# Side-chain substitutions in a minibinder against Cas2

This site on bacterial Cas2, a CRISPR-associated endoribonuclease, posed a problem of mixed chemistry. A 69-residue minibinder had to cover hydrophobic side chains on the target's strands and an adjoining helix, while also accommodating the charged and polar groups around them.

Target sequence: MRLIVFFDLPVVKKRDRQEYQKFRRFLINDGYNMIQFSVYSRICNGIDGVNKHIARLNNNLPPRGSVRFLQVTEKQYSEMKFLVGSQKPQEKIIKATQLSIF

Starting binder: MKYVTYKDMIEILEDMEKEAKNPEVKKAVKEAIKLTKDEQKNSGNDDPSGSVLLAVFAAISFAFRERRQ

The predicted pose of the binder on its target:
Amino acid sequence: MRLIVFFDLPVVKKRDRQEYQKFRRFLINDGYNMIQFSVYSRICNGIDGVNKHIARLNNNLPPRGSVRFLQVTEKQYSEMKFLVGSQKPQEKIIKATQLSIF
Amino acid sequence: MKYVTYKDMIEILEDMEKEAKNPEVKKAVKEAIKLTKDEQKNSGNDDPSGSVLLAVFAAISFAFRERRQ
């Protein structure tokens, strides 16, 4: 199973940028990999693994902004990675918005 | 914690639509909502496909990137 974390953090003030980088560093050090801008994933070992990483997230939240997370199956995650490696026009991602290549 | 459902995705996207100030972001989020609702209806269950998840996360990432610029 995979935990997906995505966040919308302010970056206007210097302190905001520092907190942004601190949170990114926490995610990387806690074993997350970037899927897309501000969207990170980590493999978790069962429900105990998921709960452990959620607890660490809650203890390391930045002071401003939003942080959200979802749990996905390995099948769902594998399907996501396959689509990144090939463009499928008929599975069209919102037309104006496929701006990043993994 | 449970696995993500179409309902969970729609709730997240609707919150993002309410919070979005950039009209192009609002449009992209609305299109993601429509896509997600259409797929939910067509699939007849609550388990999103990986292709829908990717499309939704791409819209989310775009919205967050545009906010920073």
């Amino acid at each position: 199973m995979r935990l997906i974390v995505f966040f919308d953090l302010p970056v206007v003030k210097k302190r905001d940028r520092q907190e942004y980088q601190k949170f990114r560093r926490f995610l990387i050090n806690d074993g997350y990999n970037m899927i897309q801008f501000s969207v990170y994933s980590r493999i978790c070992n069962g429900i105990d693994g998921v709960n452990k990483h959620i607890a660490r997230l809650n203890n390391n939240l930045p002071p401003r902004g939003s942080v959200r997370f979802l749990q996905v199956t390995e099948k769902q995650y594998s399907e996501m990675k396959f689509l990144v490696g090939s463009q499928k026009p008929q599975e069209k991602i919102i037309k104006a918005t496929q701006l990043s290549i993994f | 914690m449970k696995y993500v459902t179409y309902k969970d995705m729609i709730e997240i996207l609707e919150d993002m639509e309410k919070e979005a100030k950039n009209p192009e972001v609002k449009k992209a989020v609305k299109e993601a909502i429509k896509l997600t609702k259409d797929e939910q209806k067509n699939s007849g269950n609550d388990d999103p496909s990986g292709s829908v998840l990717l499309a939704v996360f791409a819209a989310i990432s775009f919205a967050f990137r545009e906010r920073r610029q």

All structures here were computed, and the effect of each sequence change was judged from those predictions, with nothing measured. Each candidate was built on and compared with the template, meaning the best design up to that point.

## Ala28→Gly/Phe57→Met

Predicted affinity fell sharply, and the candidate had no reliable pose. Phe57, on the binder's third helix, had rested against target Ile4, Val39, Leu70 and Met80. Flexible methionine may have filled that hollow poorly. Ala28 made no lasting contact, but glycine could have weakened the second helix, so the blame could not be assigned.

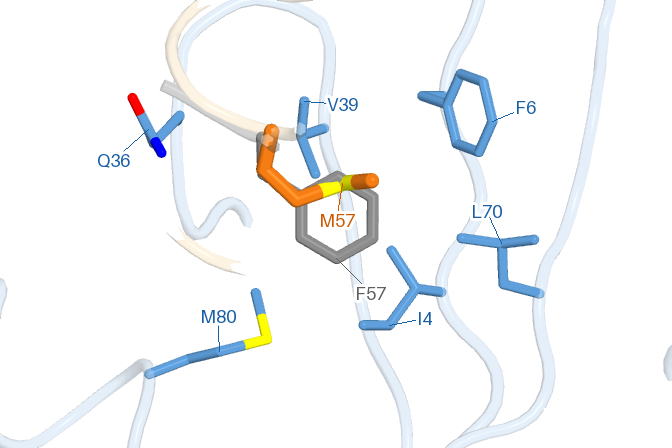
Phe57→Met near target Ile4, Val39, Leu70 and Met80, with the old side chain gray, the new one orange and target residues blue. In every panel, a dashed line is a polar contact in that particular model; the description keeps to bonds found in a majority of the models.

## Phe64→Lys/Arg65→Lys

This pair brought a predicted loss and left the binding mode uncertain. Further along the third helix, Phe64 had covered target Phe6, Phe7, Asp8 and Ser38, while Arg65 touched target Phe37 and hydrogen-bonded to Ser100. Lysine offers neither a ring nor arginine's broad guanidinium group, and either omission could have mattered.

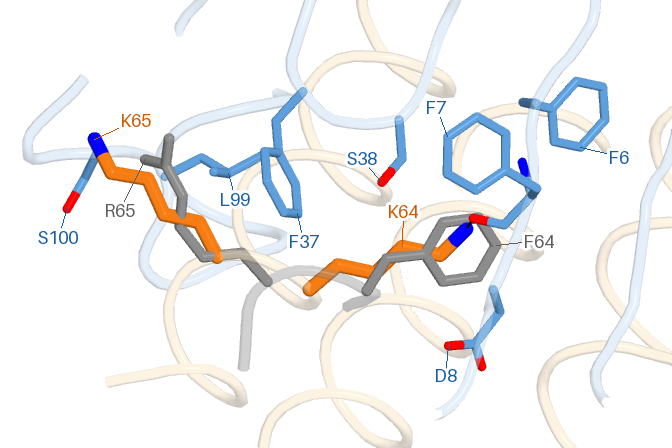
Phe64→Lys/Arg65→Lys beside target Phe6, Phe7, Asp8, Phe37 and Ser100.

## Asp47→Glu/Phe64→Tyr

Predicted affinity rose, and this candidate became the template. Loop residue Asp47 had made no consistent contact, whereas the longer glutamate hydrogen-bonded to target Thr73 and touched Gln76. Tyr64 kept a ring against target Phe6, Phe7 and Asp8. Extra reach at 47 was a plausible explanation, though the two substitutions were not separated.

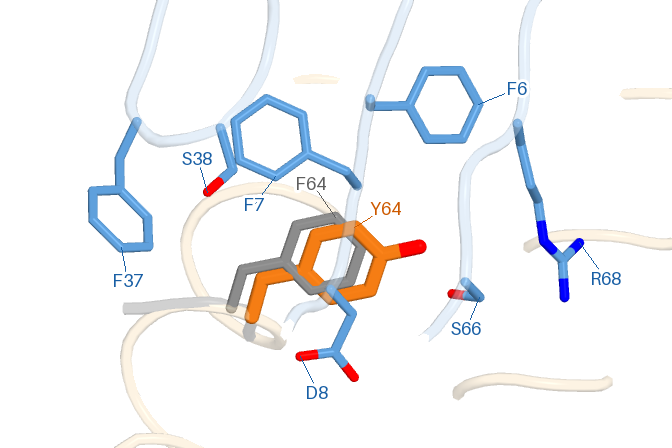
Phe64→Tyr beside target Phe6, Phe7, Asp8 and Ser38.

## Lys2→Gly/Arg67→Asn

A predicted gain followed, and both substitutions were carried forward. Position 2, in the binder's N-terminal loop, only grazed target Gln71 before and after. On the third helix, Asn67 replaced arginine's salt bridge to target Asp8 with a hydrogen bond, so a neutral donor appeared sufficient. Binder Leu54 also took over from Leu53 against target Met80. These contacts did not clearly explain the gain.

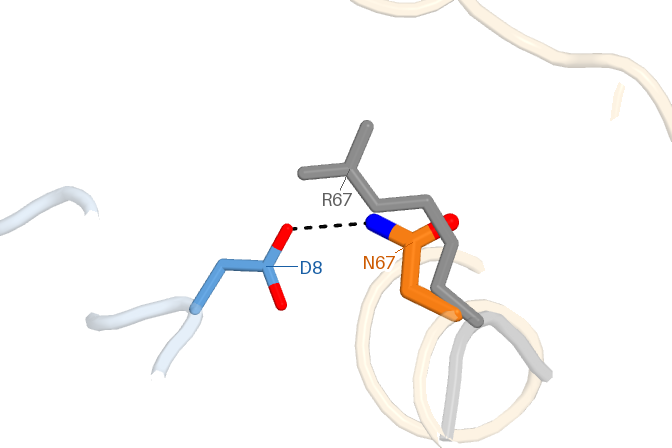
Arg67→Asn next to target Asp8.

## Tyr3→Pro/Leu53→Ile

The candidate showed a predicted loss. Tyr3 had spread across target Met1, Gln71, Val72 and Thr73, but proline reached only Thr73. On the third helix, Ile53 kept target Gln76 and lost Val72. The binder also shifted, breaking the salt bridge from its Asp15 to target Arg68. Removing the broad ring may have loosened the N-terminal loop's hold.

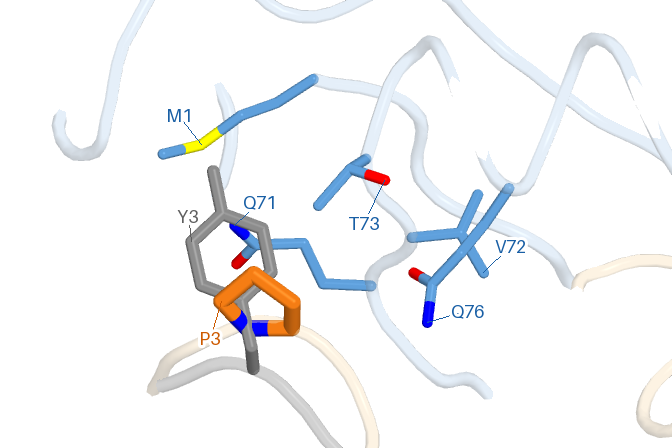
Tyr3→Pro near target Met1, Gln71, Val72 and Thr73.

## Gly2→Ala/Asp15→Glu

Predicted affinity was essentially unchanged, and the template stayed. Ala2 brushed target Gln71 as glycine had. On the first helix, Glu15 preserved the salt bridge to target Arg68, suggesting that either acid could reach this flexible partner.

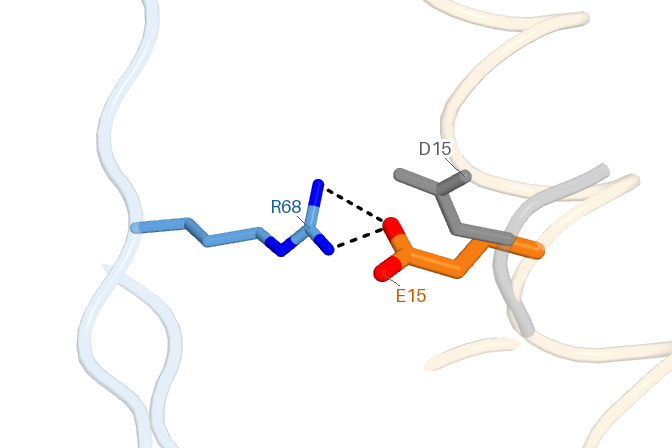
Asp15→Glu opposite target Arg68.

## Gly50→Arg/Leu53→Ile

The predicted loss was large, with no dependable pose. Gly50, early in the third helix, had made a backbone hydrogen bond to target Glu79, and Leu53 had touched target Val72 and Gln76. Arginine might seem a good match for a nearby glutamate, but such a close backbone approach probably left little room. Ile53 had already appeared without abolishing the pose, which cast suspicion on Arg50.

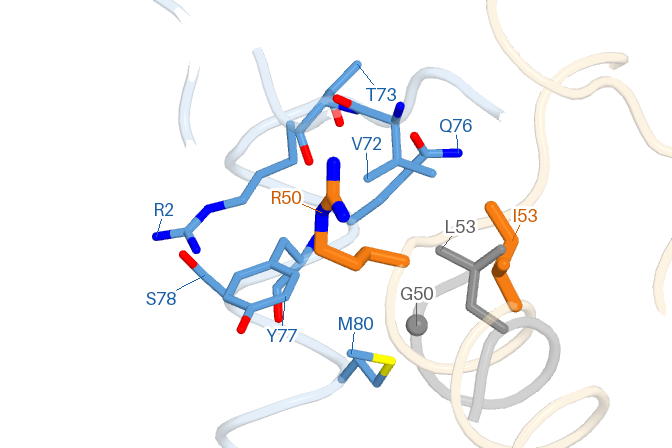
Gly50→Arg/Leu53→Ile overlaid on the template's pose, near target Val72, Gln76, Tyr77 and Met80.

## Gly50→Trp/Tyr64→His

Predicted affinity dropped steeply, and no convincing complex emerged. Tryptophan put a bulky ring where the binder's backbone had met target Glu79. Histidine offered a smaller, more polar cover for target Phe6 and Phe7 than tyrosine had. Either could have been disruptive.

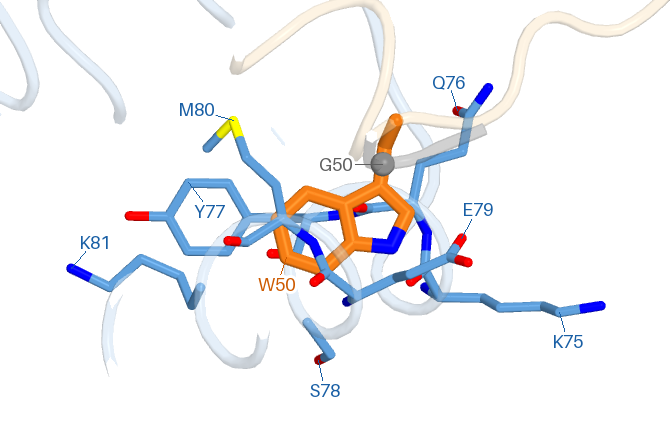
Gly50→Trp overlaid on the template's pose, near target Gln76, Glu79 and Met80.

## Tyr3→His/Ile12→Arg/Leu53→Thr

Together these gave a large predicted loss and no trustworthy pose. Tyr3 had lain along target Gln71 to Thr73, first-helix Ile12 against target Phe6, and Leu53 against target Val72 and Gln76. All three replacements were more polar, and a charge beside Phe6 may have been especially costly, although none was tested alone.

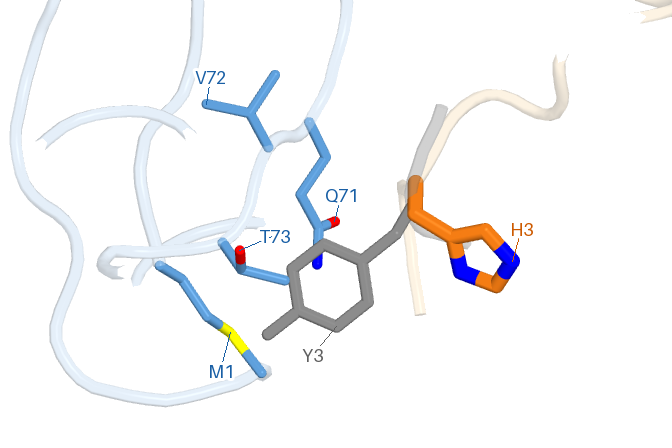
Tyr3→His overlaid on the template's pose, beside target Met1, Gln71, Val72 and Thr73.

## Met1→Asn/Met16→Leu/Arg68→Asn

Predicted affinity rose, making this the new template. The binder's Met1 had touched target Ile54 and Phe69, while Asn1 made no lasting contact. Position 16, on the first helix, had none with either residue. Near the binder's C-terminus, Asn68 kept target Val11 but gave up Phe37. Binder Leu53 regained target Met80, yet the substituted residues touched less overall, leaving the gain largely unexplained.

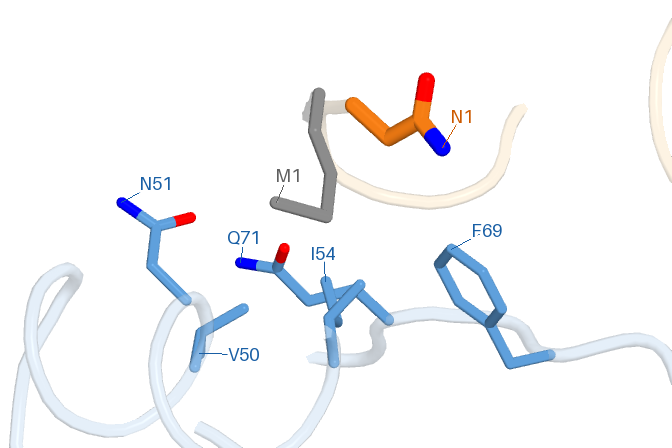
Met1→Asn near target Val50, Ile54, Phe69 and Gln71.

## Phe57→Tyr/Ser61→Asn

The result was a predicted loss. Tyr57 hydrogen-bonded to target Gln36 and reached Phe6 and Leu99, but left Ile35 and Leu70. One helical turn away, Asn61 also bonded to target Gln36, giving up serine's hydrogen bond to the backbone of target Phe37. The binder moved, and its Tyr3 lost target Met1, Gln71 and Val72. The new polar contacts apparently did not repay the disturbed fit.

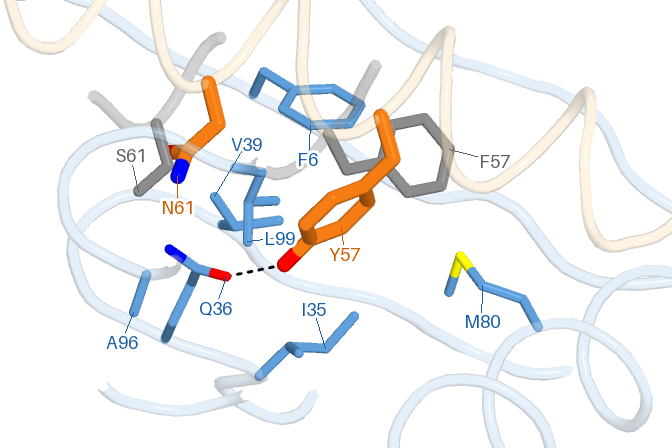
Phe57→Tyr/Ser61→Asn among target Phe6, Ile35, Gln36, Val39, Met80 and Leu99.

## Glu47→Arg/Ile60→Met

Predicted affinity fell a long way, and the model could not place the binder reliably. Glu47 had touched target Gln76, and third-helix Ile60 had rested on target Phe6. The charge reversal, or the exchange of a compact branched side chain for a longer one, could have been responsible.

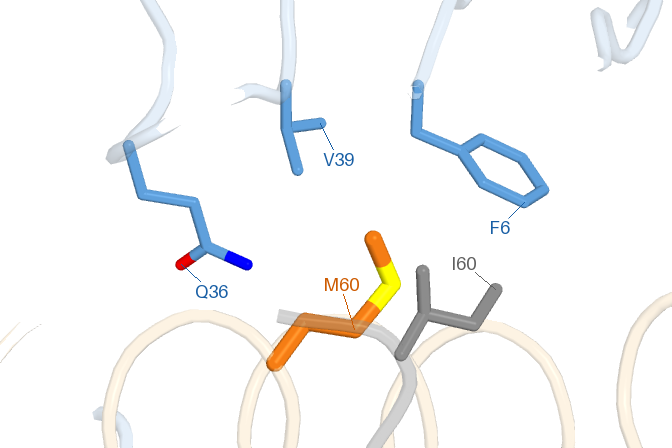
Ile60→Met near target Phe6, Gln36 and Val39.

## Gly50→Trp/Ile60→Leu

A large predicted loss resulted, again without a credible pose. Leucine kept hydrophobic character at the position facing target Phe6, though with different branching. Every large residue tried at 50 had now accompanied a lost pose, which supported crowding near target Glu79 without clearing Leu60.

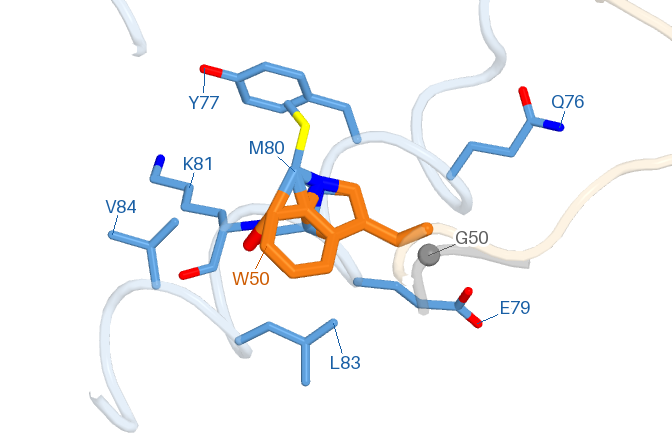
Gly50→Trp against target Gln76, Glu79, Met80 and Leu83.

## Gly2→Tyr/Asp15→Asn

Predicted affinity fell heavily, leaving no well-defined complex. Asn15 lacked the charge needed for the salt bridge to target Arg68, which glutamate had preserved. Tyr2 added bulk beside target Gln71, although long lysine had once fitted there. The lost charge was therefore a reasonable but unproven suspect.

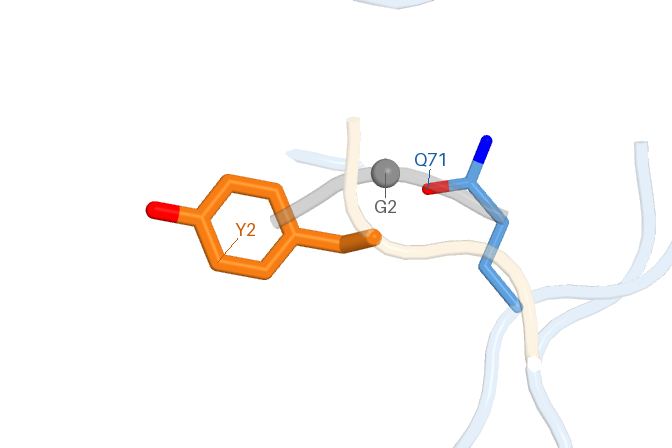
Gly2→Tyr overlaid on the template's pose, beside target Gln71.

## Leu53→Ile/Phe57→Leu

There was no appreciable change in predicted affinity, and the template was retained. Ile53 matched leucine's contacts with target Val72, Gln76 and Met80. Leu57 held target Ile4 and Val39 but lost Ile35, Leu70 and Met80. An aromatic ring at 57 thus seemed dispensable here, and the tolerance of Ile53 pointed toward Pro3 and Arg50 in the earlier losses.

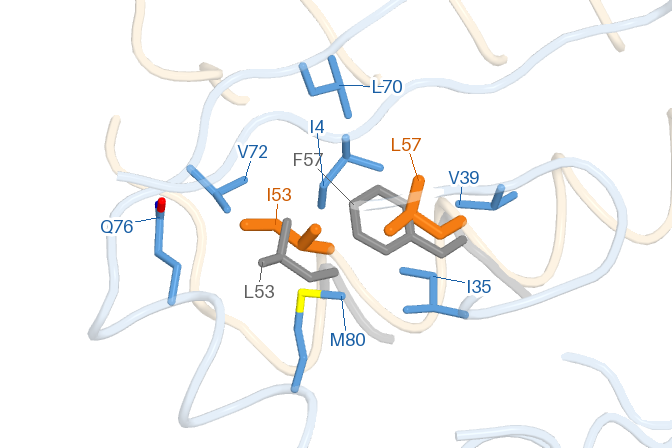
Leu53→Ile/Phe57→Leu among target Ile4, Val39, Leu70, Val72, Gln76 and Met80.

## Phe62→Leu/Asn67→Leu

This candidate suffered a large predicted loss. Position 62, on the third helix, made no stable target contact before or after. Leu67 still touched target Asp8 but could not hydrogen-bond to it, and binder Glu19 came close to that same acid. A carboxylate deprived of its donor and facing a like charge offered a plausible explanation, though Leu62 may have acted through the binder's fold.

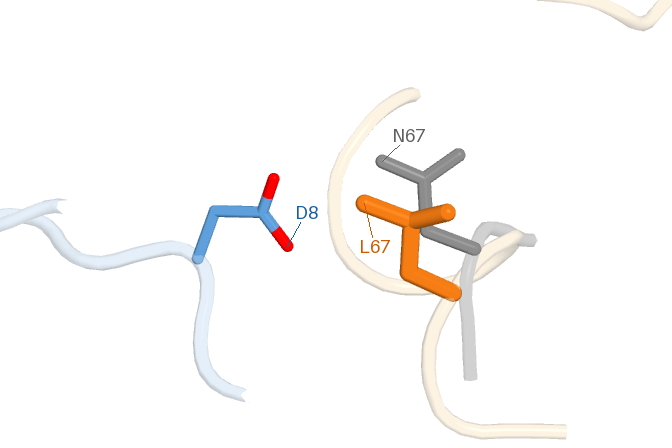
Asn67→Leu next to target Asp8.

## Pro48→Asn/Ser61→Phe/Asn68→Phe

Predicted affinity dropped sharply, and the pose became unreliable. Loop residue Pro48 had made a backbone hydrogen bond to target Gln76, Ser61 had bonded to the backbone of target Phe37, and Asn68 had touched target Val11. Phe61 removed the hydroxyl and probably crowded that spot, but its effect could not be separated from the others.

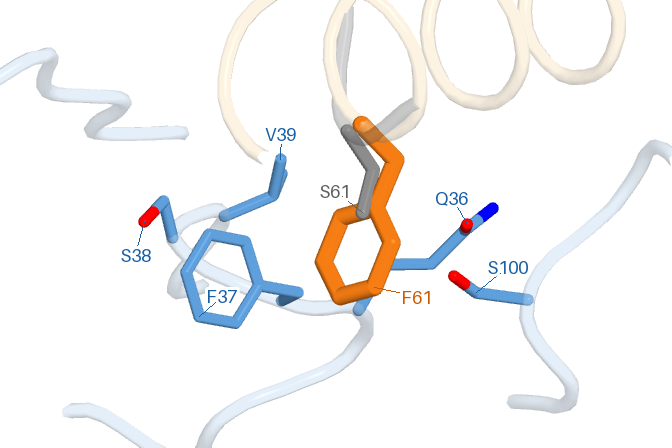
Ser61→Phe overlaid on the template's pose, near target Gln36, Phe37 and Ser38.

## The final design and what the predictions favored

The best design carried Met1→Asn/Lys2→Gly/Met16→Leu/Asp47→Glu/Phe64→Tyr/Arg67→Asn/Arg68→Asn. It showed a large predicted gain over the start and a confidently modelled interface.

Final binder: NGYVTYKDMIEILEDLEKEAKNPEVKKAVKEAIKLTKDEQKNSGNDEPSGSVLLAVFAAISFAYRENNQ

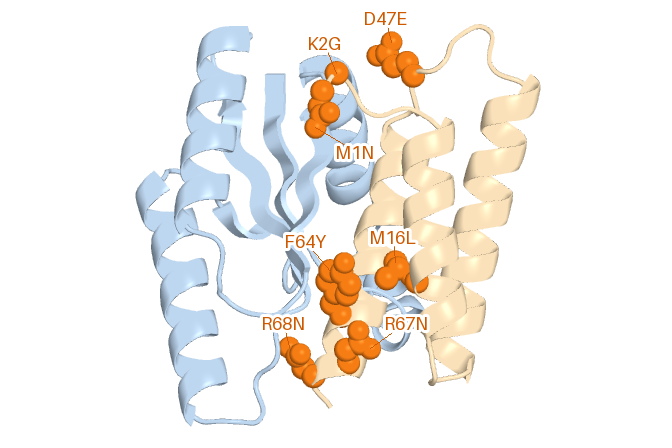
The final complex, with the target pale blue, the binder pale orange and side chains that differ from the start as orange spheres.

Because substitutions always came in groups, preferences at single positions remained inferences. The predictions favored a hydrophobic face on the binder's third helix: leucine or isoleucine at 53, Leu54 against target Met80 and Val84, phenylalanine or leucine at 57 against target Ile4 and Val39, and Ile60 and Tyr64 over target Phe6. Binder Ile12 added to that cover, while Tyr3 and Val4 held the target strand around Gln71.

Around this core, the predictions favored an acid at 15 for target Arg68, Glu47 beside target Gln76, a small serine at 61 for the backbone of target Phe37, and a hydrogen-bond donor at 67 for target Asp8. Pro48 and Gly50 supplied backbone hydrogen bonds to target Gln76 and Glu79. The changes to avoid, by these predictions, were bulk at 50 or 61, charged or more polar residues in the hydrophobic core, loss of the tyrosine at 3, and removal of the partners for target Asp8 and Arg68.